The starting design was a nanobody raised in silico against a LytTR family transcriptional regulator, and it met the target with all three CDRs and part of its framework.

Target sequence: MDWDGNFSLMVDSEGQAGFRTIHADDILFFCVQQNQIIAHTLEEELFTGWYSLDRLWQALKLSDPRFYRTDRVYIVNLSKIKKLDREWGKIYFTEDPGPTSKHCYVARLKLSEVQSRITSLAAEGLS

Starting nanobody: EVQLVESGGGVVQPGGSLRLSCVASRITLSTKTMAWYRQTPGNQRDWLATIASSGRTNYADSVKGRFTVSRDNAKNTVYLQMNSLRPEDTALYYCRDLIGNYWGQGTLVTVSS

The predicted pose of the binder on its target:
């Protein structure tokens, strides 16, 4: 069974506007903040209504090889990475990031695996 | 402690306009999704509008075309411009940091002839 890559996400945390469809191609990363999982695109912060990053990761790792759990609170679309600061484990999604640019982190122990996966994605034409 | 302080509420005639402000302290709003809600007595708080960190906006159908949310990151402030006000817009209006889950105290808007 093929997953179509679509997420049903909310523009407010209580779902009063219903769902909006966001394709995985537009997702930069998921993060946990204040016991909620938030999906980040370049332009928005969208609410998933999910509370377990572990369960999201279990599903995504079998569905879309671009996603990887880079640390305890992040799942990152590795195909969207434009800059990786290996000294601090900091991921950016633009070429020249500024102070307000979206970013997330990679645990130190996962840096080599992240680099390997980025390379494999490029070889498969998925980046 | 984090505080969100709304202001700009008041009494206005139907068809009138008001601009609400929400000033934040001890958090930086520029990285937050901010929202406006309103509440009438005995009811839950209704979502009205959201403004993402990028400035992208979303509106409830009941206010679309009449209300405009905006942000001024240099002043750490979010605004709600309310035009073509109706008696059913009478409510206590709140701003909220959706990411940190902080609420303001509310500012009262009364629309009556």
């Amino acid at each position: 069974m093929d997953w179509d890559g679509n997420f049903s996400l909310m523009v407010d945390s209580e779902g009063q506007a219903g769902f909006r469809t966001i394709h995985a191609d537009d997702i930069l990363f998921f993060c946990v903040q204040q016991n909620q999982i938030i999906a980040h695109t370049l332009e928005e912060e969208l609410f998933t209504g999910w509370y377990s990053l572990d369960r999201l990761w279990q599903a995504l790792k079998l569905s879309d090889p671009r996603f990887y759990r880079t640390d305890r609170v992040y799942i990152v679309n590795l195909s969207k990475i434009k800059k990786l600061d290996r000294e601090w484990g900091k991921i950016y999604f633009t070429e020249d990031p500024g102070p307000t640019s979206k970013h997330c982190y990679v645990a130190r122990l996962k840096l080599s695996e992240v680099q390997s996966r980025i390379t494999s994605l490029a070889a498969e034409g998925l980046s | 402690e984090v505080q969100l302080v709304e202001s700009g509420g008041g009494v206005v005639q139907p068809g009138g306009s008001l601009r609400l402000s929400c000033v934040a302290s001890r958090i930086t709003l520029s990285t937050k999704t901010m929202a406006w809600y309103r509440q009438t007595p005995g009811n839950q708080r209704d979502w009205l509008a959201t403004i993402a960190s990028s400035g992208r906006t979303n509106y409830a159908d009941s206010v679309k075309g009449r209300f405009t949310v905006s942000r001024d990151n240099a002043k750490n402030t979010v605004y709600l411009q309310m035009n073509s006000l109706r008696p059913e817009d009478t409510a206590l209006y709140y701003c909220r940091d959706l990411i940190g889950n902080y609420w303001g105290q509310g500012t009262l808007v009364t629309v009556s002839s």

All structures and outcomes here were computed, so every change in binding is a prediction rather than a measurement. Numbering runs sequentially along each chain, without an antibody scheme.

The binder's T33, in CDR1, and S53, S54, R56 and N58, in CDR2, faced the target's acidic E43, E44 and E45. Framework Y37, R45 and W47 met the target loop from V11 to A17. In CDR3, R96 paired with the target's E14, while L98 and I99 leaned on its F47.

The first variant, G100N, honestly looked like a wash for predicted binding. The CDR3 glycine had only grazed the target's Q34, and asparagine added a hydrogen bond to its Q33. That bond may have been worth little more than the ones to water it replaced.

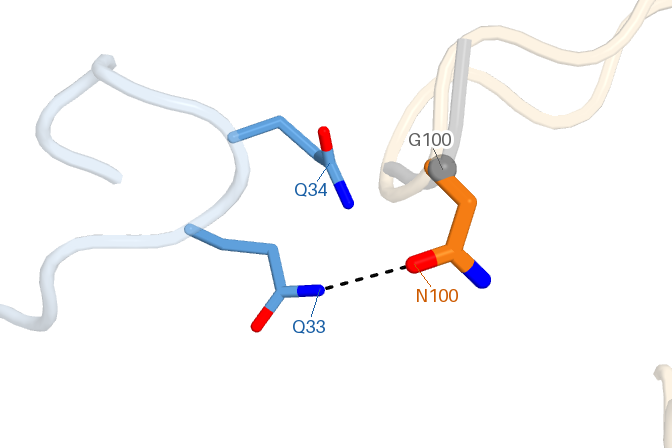
G100N near target Q33 and Q34, with the old side chain gray, the new one orange and target residues blue. The close-ups each come from a single predicted structure, whose polar contacts are dashed; some don't hold up in repeat predictions, and the text doesn't count them.

The S54N/L98F change seemed to hurt badly, and no reliable complex was predicted. S54 had hydrogen-bonded to the backbone of the target's E43, while L98 lay against its F47 and made a backbone bond to its Q36. Either larger side chain might have crowded its site, but the two were not tested apart.

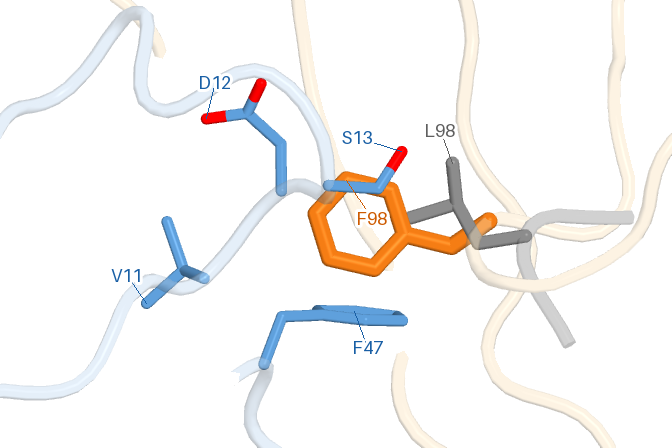
L98F overlaid on the parent's pose, near target V11, D12, S13 and F47.

Under T50A/S53F, the interface was expected to become much weaker, and the binder could not be placed with confidence. T50, in CDR2, had only brushed the target's V11 and D12, whereas S53 bonded to its E45 through both backbone and side chain. A phenyl ring is a poor partner for a carboxylate, though the alanine may have contributed.

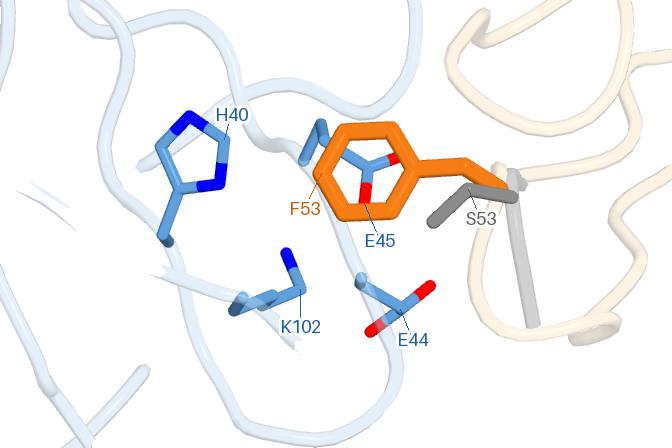
S53F overlaid on the parent's pose, near target H40, E44, E45 and K102.

The binder carrying A52R fell far short of the parent sequence in predicted binding. This CDR2 alanine had rested against the target's E44, and the variant yielded no dependable pose. Arginine suited the local charge, so lack of room was the likelier problem.

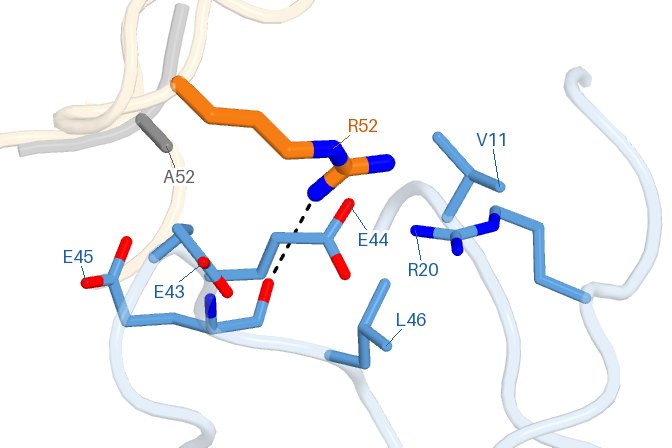
A52R near target V11, R20 and E43 to L46.

For N58L, the predicted binding outlook was neutral. Leucine kept the contact with the target's V11 but gave up asparagine's hydrogen bonds to its R20 and E44. The binder's W47 also lost some packing and L98 its backbone bond, while T31 reached the target's T100. The hydrogen bonds at position 58 appeared dispensable in this setting.

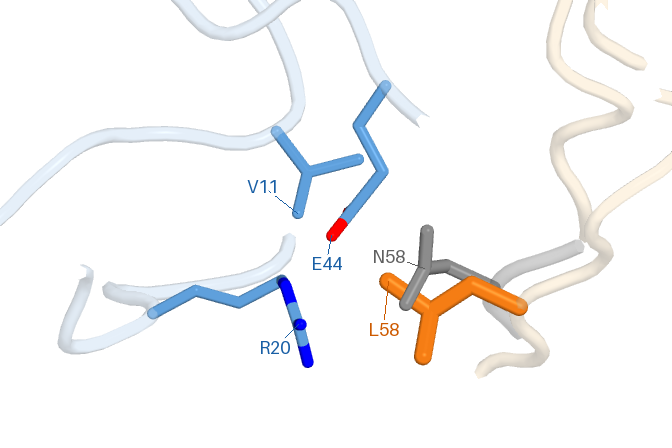
N58L near target V11, R20 and E44.

The model suggested that S54Y/N58S left affinity lower than before. Tyrosine traded serine's bond to the backbone of the target's E43 for bonds to the backbone at T100 and K102. S58 still bonded to the target's R20 but no longer reached V11 or E44, and the binder's L98 lost its backbone bond. The new contacts apparently did not cover the losses.

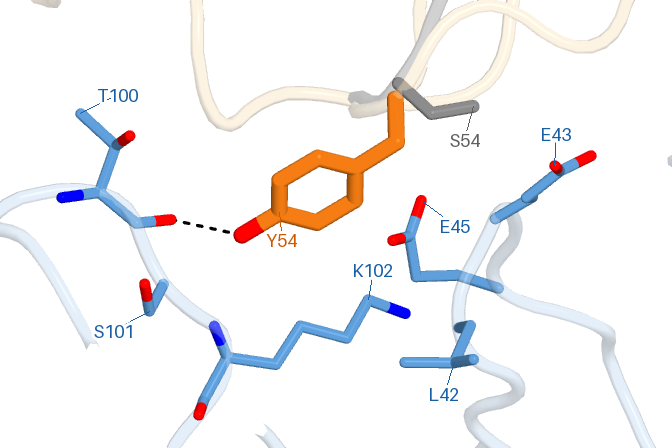
S54Y near target L42, E43, E45 and T100 to K102.

The T50I/S53R mutant looked no better or worse in the prediction. Isoleucine settled against the target's V11, while the binder's W47 and A52 lost some packing. Arginine gave up the bonds to the target's E45, lay along E43 and K102, and bonded to the backbone of T100, at the price of sitting near the lysine's positive charge. Gains and losses may have cancelled.

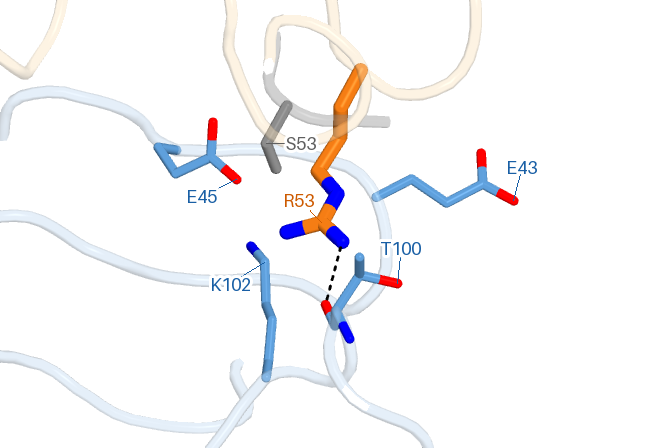
S53R near target E43, E45, T100 and K102.

S30P seemed to do nothing for computed binding. Like serine, proline at this CDR1 position only skimmed the target's T100. The binder's T31 gained contact with that threonine, and L98 lost its backbone bond.

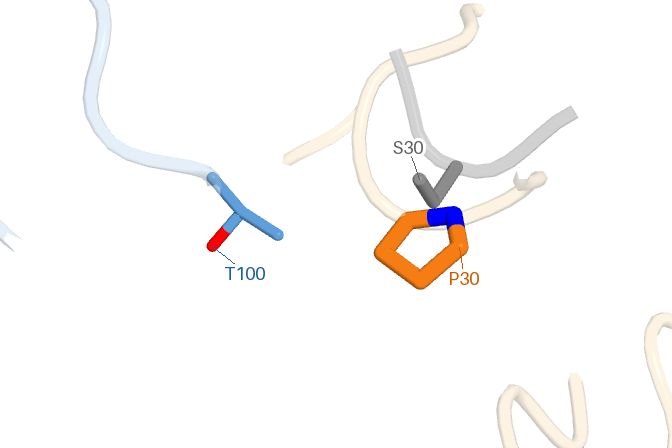
S30P near target T100.

Under S30D/N58H, the interface was predicted to become stronger. Aspartate made fuller contact with the target's T100. Histidine preserved the V11 contact and the hydrogen bonds to R20 and E44, and also lay against R20, as a flat ring with polar nitrogens can. Neither mutation could be credited alone, and the pair became the parent sequence.

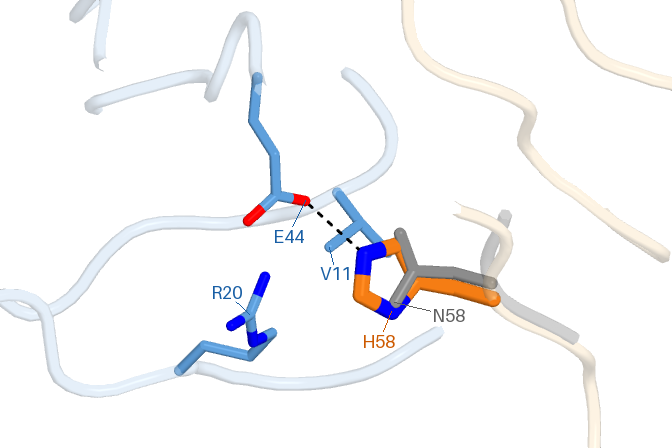
N58H near target V11, R20 and E44.

Carrying S54K, the binder roughly matched its new parent in predicted binding. Lysine stayed against the target's E43, but the hydrogen bond moved from that residue's backbone to T100's. The binder's R56 lost its salt bridge to E43, so the added charge brought no evident benefit.

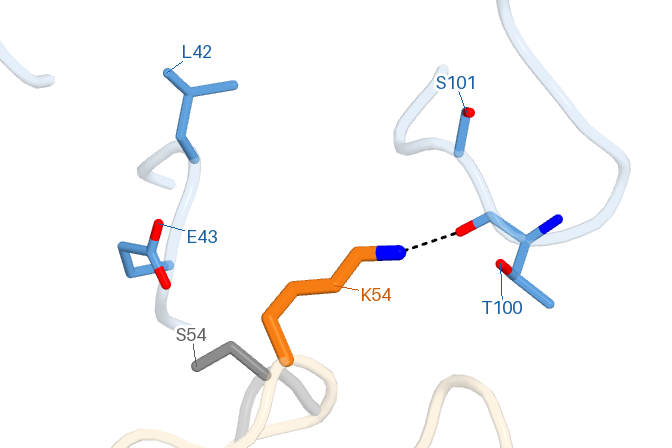
S54K near target L42, E43, T100 and S101.

The predicted outlook for R56E was strongly negative, with no trustworthy bound arrangement. Arginine had formed salt bridges with the target's E43 and E44, despite lying near its positive R20. Reversing the charge probably turned attraction to those glutamates into repulsion.

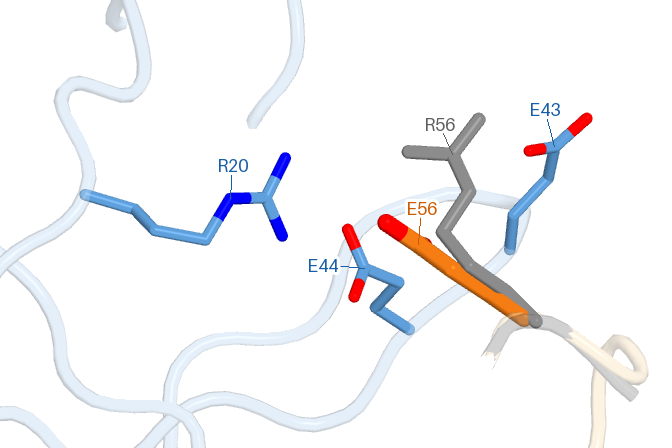
R56E overlaid on the parent's pose, near target R20, E43 and E44.

The model suggested that H58Y/L98I left affinity far lower, and it could not settle on a complex. H58 had fitted among the target's V11, R20 and E44, and L98 against its F47. Tyrosine may have been too long for that space, but this variant could not separate its effect from isoleucine's.

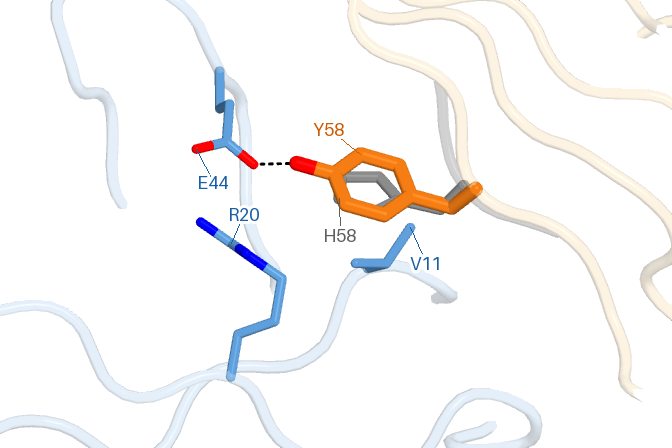
H58Y near target V11, R20 and E44.

Honestly, H58V/G100S looked like a large step backward for predicted binding. Valine retained the target's V11 but lost R20 and E44, and serine merely grazed its Q33 and Q34. Leucine at 58 had shed the same partners harmlessly in an earlier parent, so the contacts did not fully explain the size of the drop.

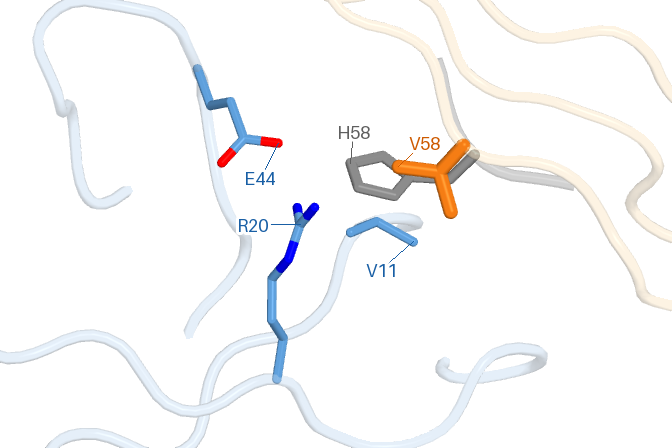
H58V near target V11, R20 and E44.

R96S seemed to hurt severely, leaving no convincing predicted pose. The arginine had hydrogen-bonded to the target's S13 and formed a salt bridge with its E14. Serine has neither the reach nor the charge for this, which suggested that R96 anchored CDR3 to that loop.

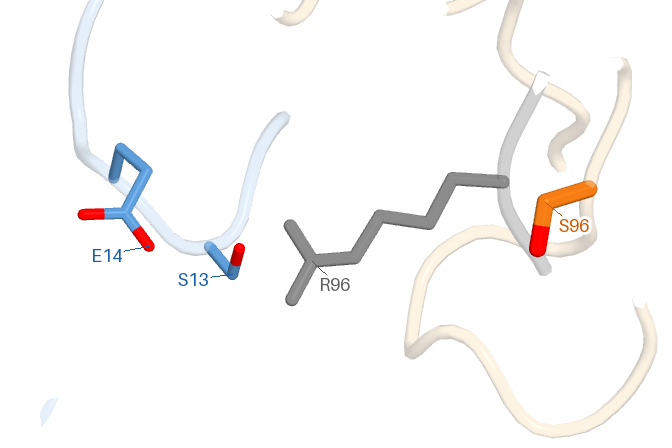
R96S near target S13 and E14.

With T33K, the modelled interface grew stronger. Threonine had hydrogen-bonded to the target's E45. Lysine bonded to the backbone of V11 and E45, formed a salt bridge with E44, and laid its chain along E45 and F47. The binder's T50 lost a bond to V11's backbone and A52 its contact with E44, but a long, positive side chain appeared to suit this acidic site. The mutation joined the parent sequence.

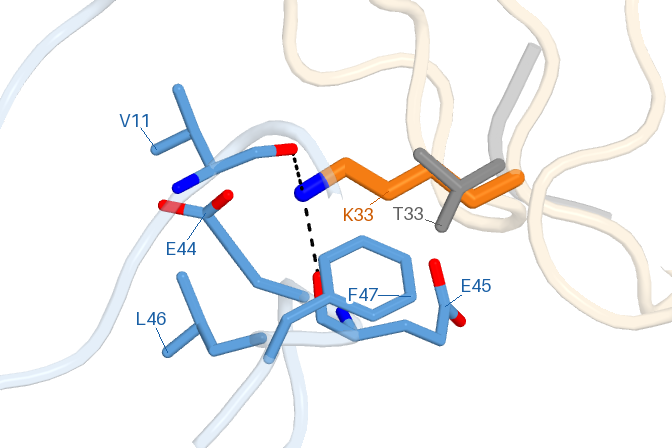
T33K near target V11 and E44 to F47.

The binder carrying L98I outperformed that parent in predicted binding, and the mutation was kept. Isoleucine held on to the target's F47 and also reached D12, perhaps because its branch lies closer to the backbone. The binder's Y37 gained a hydrogen bond to the target's E14 and T31 met its T100, although K33 lost its salt bridge. This result cast suspicion on tyrosine in H58Y/L98I, though that variant had lacked K33.

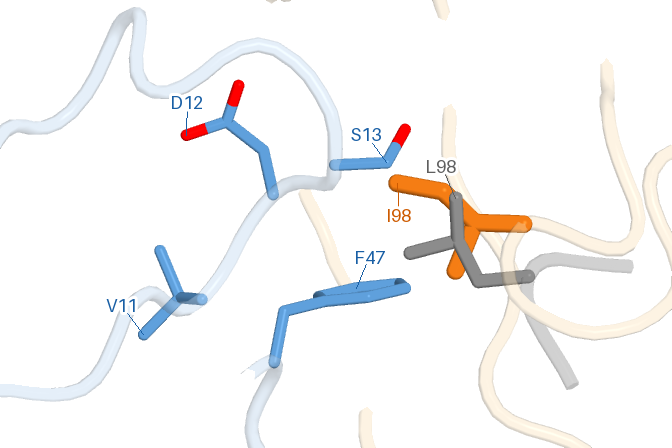
L98I near target V11, D12, S13 and F47.

The best design overall carried S30D/T33K/N58H/L98I. It was predicted to bind far better than the start, with a confidently modelled interface.

Final nanobody: EVQLVESGGGVVQPGGSLRLSCVASRITLDTKKMAWYRQTPGNQRDWLATIASSGRTHYADSVKGRFTVSRDNAKNTVYLQMNSLRPEDTALYYCRDIIGNYWGQGTLVTVSS

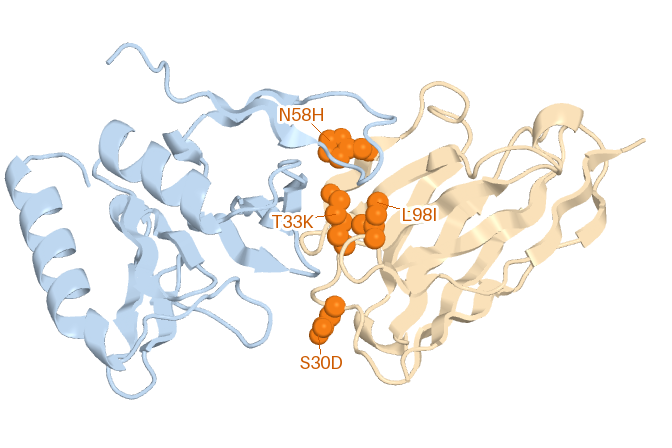
The final complex, with the target pale blue, the binder pale orange and the side chains that differ from the start as orange spheres.

The predictions favored positive side chains placed where they could reach the target's acidic residues: binder R56 at E43 and E44, R96 at E14, and K33 along E45, where backbone bonds and packing outlasted its salt bridge. Around the target's F47 they favored aliphatic I98 and I99. Histidine at 58, bridging the target's V11, R20 and E44, was favored together with D30. Framework Y37, R45 and W47 held the target's V11 to A17 loop in both the starting and final designs, but were never varied.

The predictions argued against removing R96, reversing the charge at 56, or putting a long side chain in place of A52. Positions 53 and 54 accepted flexible, positive residues without gain. Every variant that introduced phenylalanine or tyrosine, at 53, 54, 58 or 98, fared worse, although each carried a second mutation. Extra hydrogen bonds at the margins, toward the target's Q33 or T100, were not enough to improve predicted binding.